# Fitting an antibody to a bacterial FHA domain-containing protein

The target, a bacterial FHA domain-containing protein, poses a problem of mixed chemistry. Aromatic rings lie near an arginine, with acidic side chains further along, so a binder must cover nonpolar surface while accommodating charges of both signs. All structures and outcomes here are computed, and none has been measured experimentally.

Target sequence: MAHRYKLGKGETCSLLVEEESISPEHAVFIDCGDYLRIEDISKNGTYLVRHSVRRRLTKHVIEPLRNDDVLFFGYMDQAFDVHEIFSQIKAMRLPVGSQRVRCGVHGIIHMENKRCPLCPP

Starting antibody Fv: VH: QVQLQQSGAELVKPGASVKLSCKASGYTFTKYFMYWVKQRPGQGLEWIGEIYTRRGNTNFNEKFKSKATLTVDKSSSTAYMQLSSLTSEDSAVYYCTRGFRIQYWGQGTLVTVSA VL: DIQMTQSPASLSVSVGETVTITCRASENIDNFLAWYQQKQGKSPQLLVYAADKLADGVPSRFSGSGSGTQYSLKINSLQSEDFGSYYCQHTFKRPFTFGGGTKLEIK

Numbering is sequential along each chain. Antibody residues are labelled heavy or light, and the template is the best design so far.

## Trial 1: heavy Y32->W and light Y49->F

With heavy Y32->W and light Y49->F, predicted binding is reduced. In the template, heavy Y32 in CDR-H1 rests against target D77 and Q78, while light Y49, a framework residue, meets target Y75. One swap adds bulk and the other removes a hydroxyl, but the variant cannot be placed reliably, so the cause is unclear. The starting design remains the template.

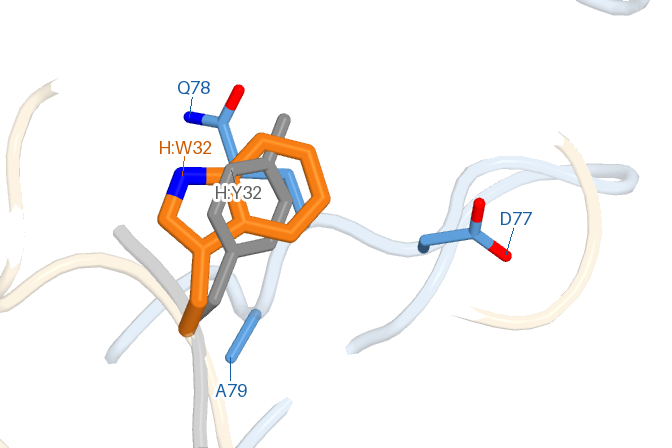
Heavy Y32->W beside target D77, Q78 and A79, with the old side chain gray, the new one orange and target residues blue. Throughout, dashed lines are the polar contacts of just the one model drawn; only those that persist from model to model count as bonds in the text.

## Trial 2: heavy R54->F

Heavy R54->F, in CDR-H2, outperforms the template in silico by a wide margin. The arginine forms salt bridges with target D81 and E84, whereas the phenylalanine lies against both. Exposed salt bridges often earn little because water competes for the charges, and a rigid ring may cover this surface more profitably. The swap enters the template.

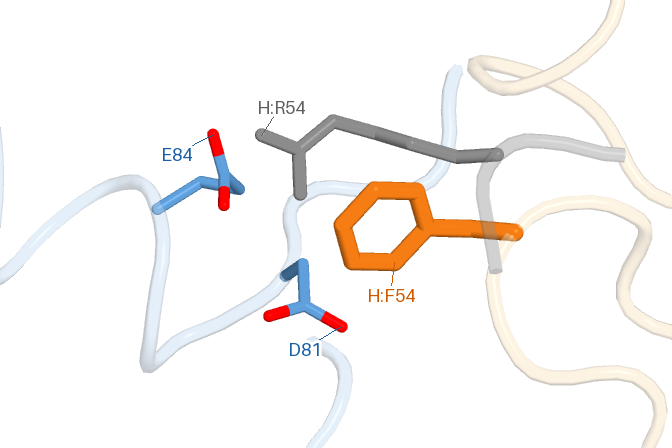
Heavy R54->F with target D81 and E84.

## Trial 3: heavy Y32->F and heavy F33->V

The CDR-H1 pair heavy Y32->F and heavy F33->V ranks far lower. Heavy F32 still meets target D77 and Q78, but heavy V33 only grazes target F72 and A79, which the larger ring covers. Heavy Y52 and F54 also lose interactions with target D81. Lost nonpolar packing is a plausible cause, though neither swap is tested alone. Both are dropped.

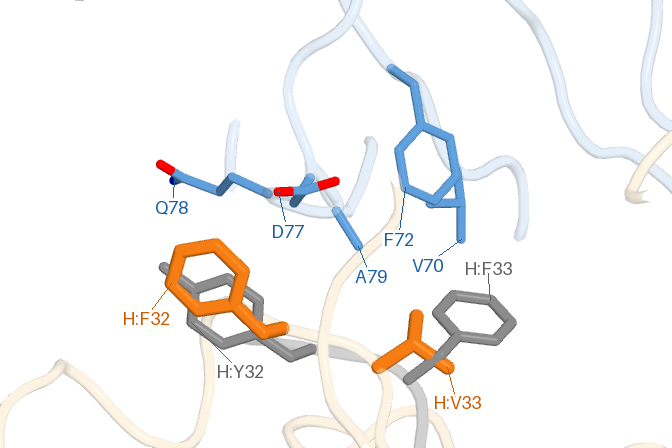
Heavy Y32->F and F33->V with target V70, F72, D77, Q78 and A79.

## Trial 4: heavy K31->N and heavy I102->M

Heavy K31->N in CDR-H1 and heavy I102->M in CDR-H3 leave predicted binding about unchanged. Heavy N31 preserves the contact with target Q78 and the backbone-to-backbone hydrogen bond to target A79, neither of which needs a charge. Heavy M102 loses the isoleucine's backbone bond to target D77, while heavy R101 settles against that aspartate, perhaps compensating. The template stands.

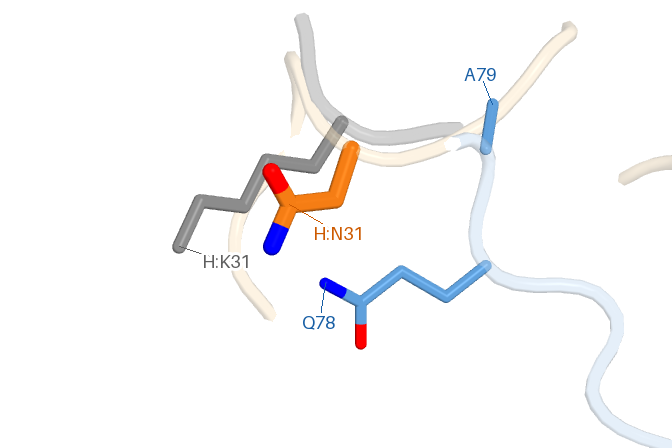
Heavy K31->N with target Q78 and A79.

## Trial 5: heavy Y32->T and heavy R55->F

Combining heavy Y32->T with heavy R55->F gives a design far inferior by the score. In the template, heavy R55 in CDR-H2 bonds to the backbone of target N67 and pairs with target D81. Phenylalanine can do neither, and threonine offers target D77 and Q78 less surface than tyrosine. No dependable pose emerges to check these explanations, and the pair is discarded.

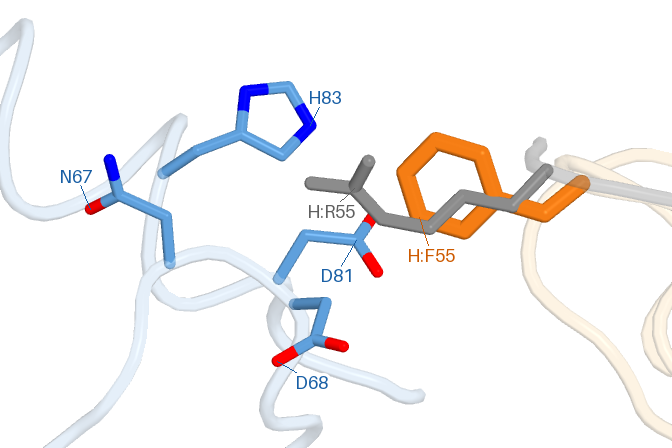
Heavy R55->F with target N67, D68, D81 and H83.

## Trial 6: heavy F100->R and light R94->S

Heavy F100->R in CDR-H3, together with light R94->S in CDR-L3, improves predicted binding. Heavy F100 offers a backbone hydrogen bond to target D77. The new arginine lies along target F72, Y75 and D77 and bonds to the backbones of target G74 and M76.

Light R94 sits near the like charge of target R54, whereas the serine just brushes target S52. Heavy E50 now forms a salt bridge with target R54. Both the new contacts and the relief of repulsion may contribute, and both swaps are carried forward.

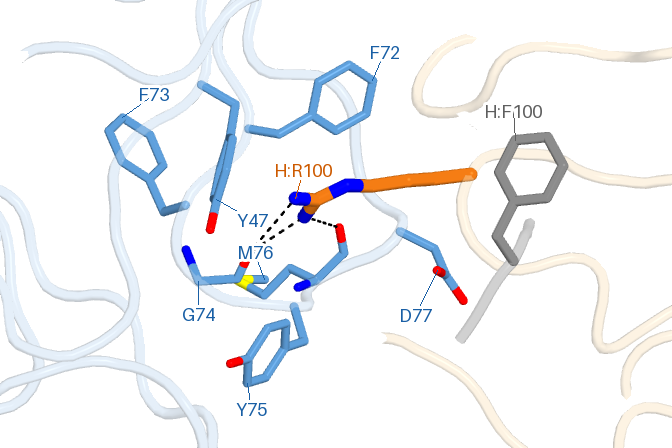
Heavy F100->R with target Y47, F72, F73, G74, Y75, M76 and D77, the old binder laid onto the new pose.

## Trial 7: heavy F54->N and heavy R98->G

A variant bearing heavy F54->N and heavy R98->G underperforms heavily in silico. Asparagine replaces the ring's packing against target D81 and E84 with hydrogen bonds. Glycine removes a CDR-H3 salt bridge to target D77, and heavy R100 loses its hold on target F72, G74 and M76. The result fits a preference for a ring at heavy 54, although a loosened CDR-H3 could also explain it. Neither swap is kept.

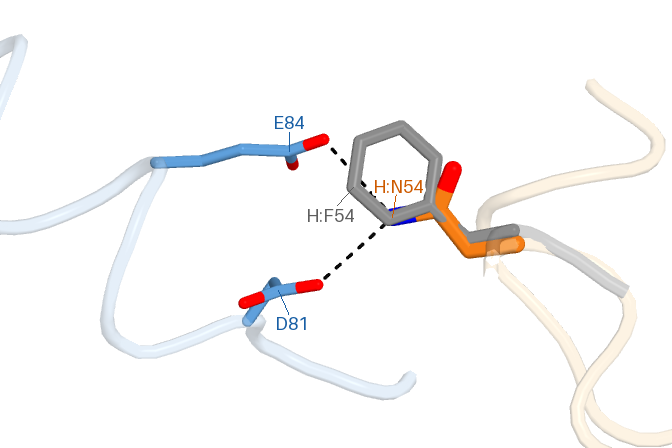
Heavy F54->N with target D81 and E84.

## Trial 8: heavy R100->W and heavy R101->H

With heavy R100->W and heavy R101->H in CDR-H3, the design ranks higher. Tryptophan gives up the arginine's bonds to the target backbone but spreads across target Y47, R54 and F72. Histidine rests against target Y75, where its predecessor bonds to the backbone. Both new residues hydrogen-bond to target D77 through their own backbones.

Salt bridges from heavy R101 and R98 to target D77 disappear, suggesting that ring packing and backbone bonds can outweigh charge pairing here. The pair joins the template.

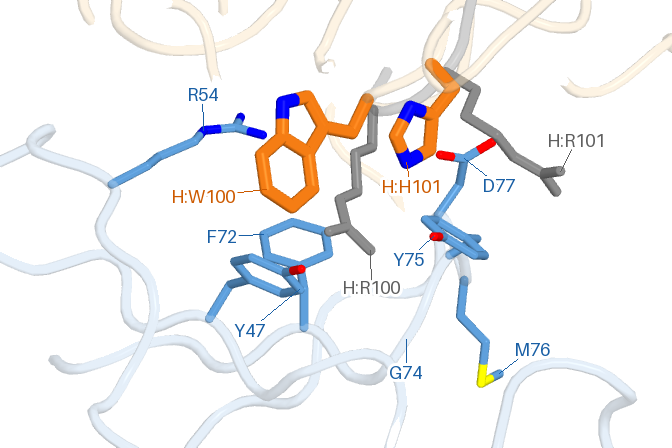
Heavy R100->W and R101->H with target Y47, R54, F72, G74, Y75, M76 and D77.

## Trial 9: heavy W100->R and light S94->N

Predicted binding is reduced by heavy W100->R paired with light S94->N. The arginine keeps target Y47 and the backbone bond to target D77, but loses target F72 and brings its charge near target R54. Light N94 gains a hydrogen bond to target R54, apparently too little to compensate. Heavy R100 sits differently than in trial 6, so its value probably depends on its neighbours. The template is retained.

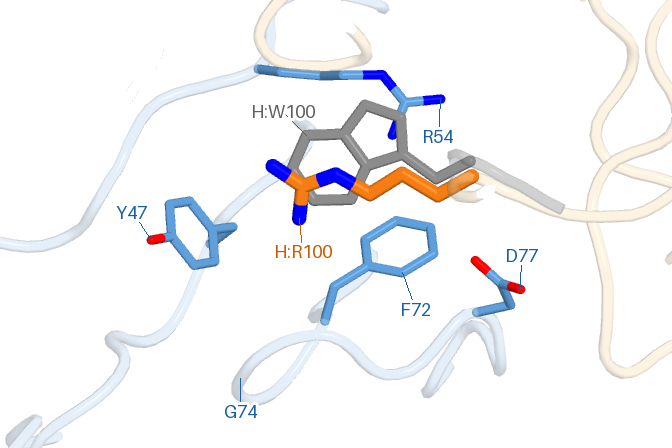
Heavy W100->R with target Y47, R54, F72, G74 and D77.

## Trial 10: heavy Y52->F and heavy R98->Y

Heavy Y52->F in CDR-H2, alongside heavy R98->Y, is inferior by the score. Heavy F52 still covers target V70 and A79 but loses both packing and a hydrogen bond with target D81. Heavy R98 only skims target D77, and its replacement makes no lasting contact. The missing hydroxyl is the more visible loss, though heavy 98 might also shape its loop. Both swaps are set aside.

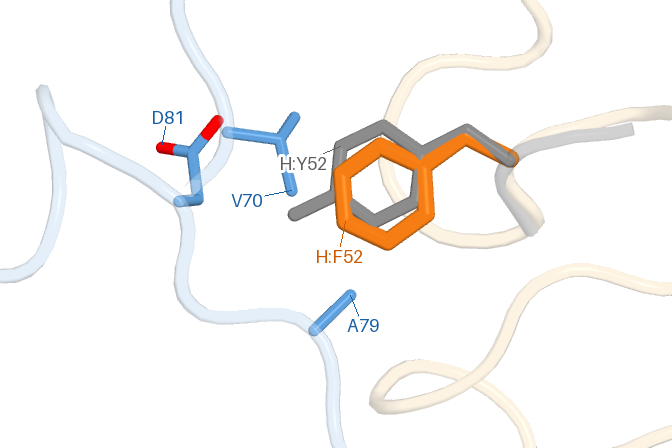
Heavy Y52->F with target V70, A79 and D81.

## Trial 11: heavy R55->H and heavy W100->F

Together, heavy R55->H and heavy W100->F rank much lower. Histidine trades the salt bridge to target D81 for a hydrogen bond and no longer reaches target N67. Phenylalanine keeps target R54 and F72 but loses target Y47. Heavy Y52 and F54 also give up interactions with target D81. Shorter side chains may weaken both ends of the interface, and neither is adopted.

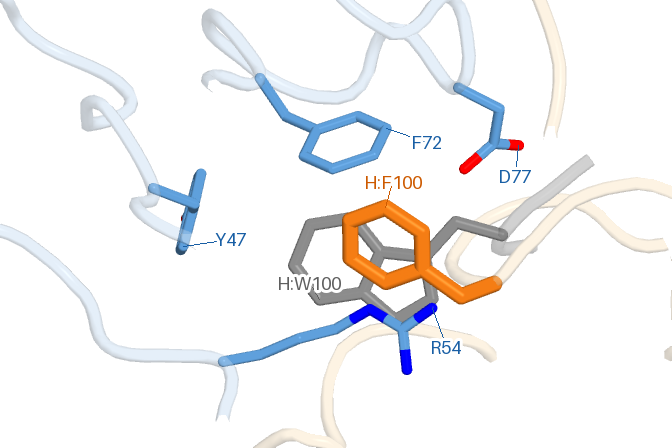
Heavy W100->F with target Y47, R54, F72 and D77.

## Trial 12: heavy R55->K and heavy G99->A

Heavy R55->K with heavy G99->A underperforms in silico. Lysine preserves the salt bridge to target D81 but not the bond to the backbone of target N67, suggesting that arginine's forked tip supplies more than charge. In CDR-H3, alanine grazes target D77 just as glycine does, so the contacts reveal no cost there. The template stays.

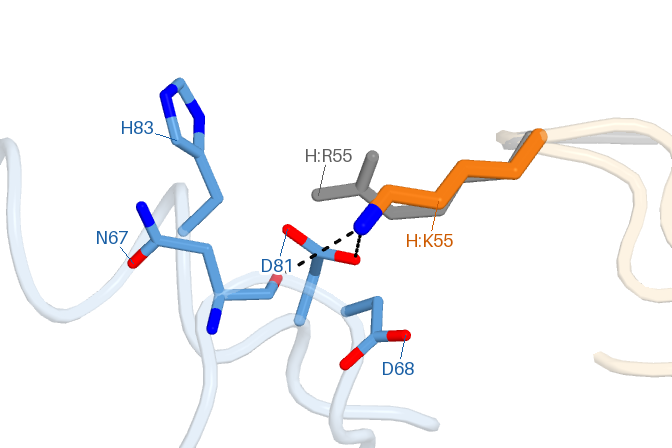
Heavy R55->K with target N67, D68, D81 and H83.

## Trial 13: heavy G99->Y

With heavy G99->Y alone, predicted binding is sharply reduced. The tyrosine gains contact with target R54, and heavy R98 regains its salt bridge to target D77. However, heavy W100 and H101 lose their backbone bonds to target D77, and heavy Y35 loses its hydrogen bond to target R54. The bulky ring probably pushes CDR-H3 out of position. Glycine is retained.

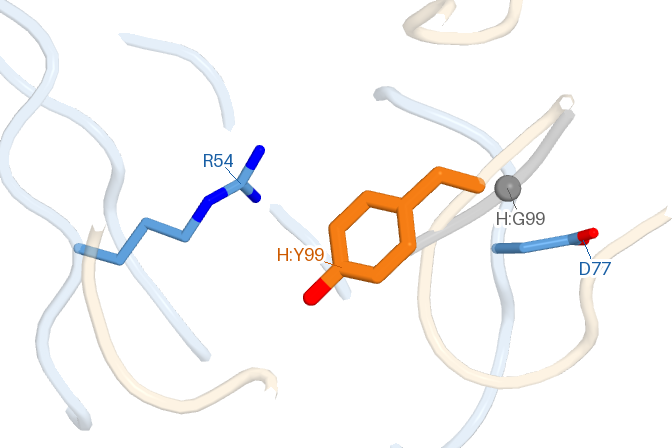
Heavy G99->Y with target R54 and D77.

## Trial 14: heavy Y52->L and heavy F54->I

The CDR-H2 swaps heavy Y52->L and heavy F54->I are greatly inferior by the score. Leucine keeps target V70 and picks up target V49, but abandons target A79 and D81. Isoleucine meets target D81 without reaching target E84. CDR-H1 also shifts, losing packing against target Q78 and A79. Nonpolar character alone seems a poor substitute for these flat rings, and the pair is rejected.

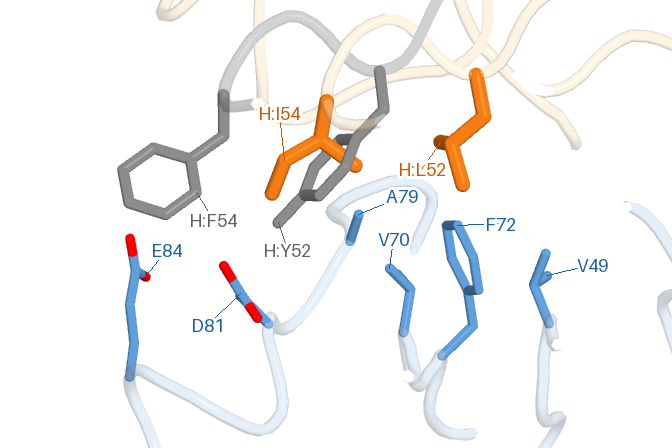
Heavy Y52->L and F54->I with target V49, V70, F72, A79, D81 and E84.

## What this target wants from a binder

The best design comes from trial 8 and carries heavy R54->F, F100->W and R101->H, plus light R94->S. It ranks far higher than the start, and its interface is predicted with confidence.

Final sequence: VH: QVQLQQSGAELVKPGASVKLSCKASGYTFTKYFMYWVKQRPGQGLEWIGEIYTFRGNTNFNEKFKSKATLTVDKSSSTAYMQLSSLTSEDSAVYYCTRGWHIQYWGQGTLVTVSA VL: DIQMTQSPASLSVSVGETVTITCRASENIDNFLAWYQQKQGKSPQLLVYAADKLADGVPSRFSGSGSGTQYSLKINSLQSEDFGSYYCQHTFKSPFTFGGGTKLEIK

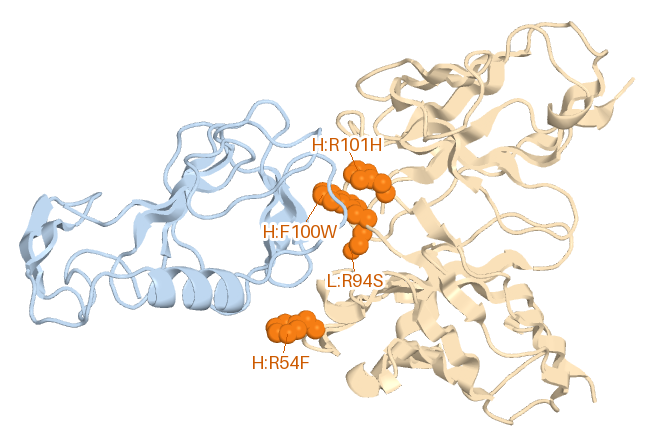
The final complex, with the target pale blue, the binder pale orange and side chains that differ from the start as orange spheres.

Around target D81, the predictions favor three complementary side chains. Heavy F54 supplies a ring over target D81 and E84, and is the only gain traced to a single swap. Heavy Y52 combines packing with a hydrogen bond, while heavy R55 links target D81 to the backbone of target N67.

Over target Y47, R54, F72 and Y75, they favor heavy W100 and H101, with backbones bonded to target D77 and a glycine at heavy 99. Heavy Y32 and F33 cover the neighbouring surface, while heavy 31 appears tolerant. Target R54 is met by heavy E50 and Y35, with a small, neutral residue nearby at light 94.

The predictions argue against crowding heavy 99, shrinking the interface rings, placing positive charge beside target R54, or assuming that every salt bridge is worth keeping. Since most swaps come in pairs, the evidence is firmest at heavy 54 and 99.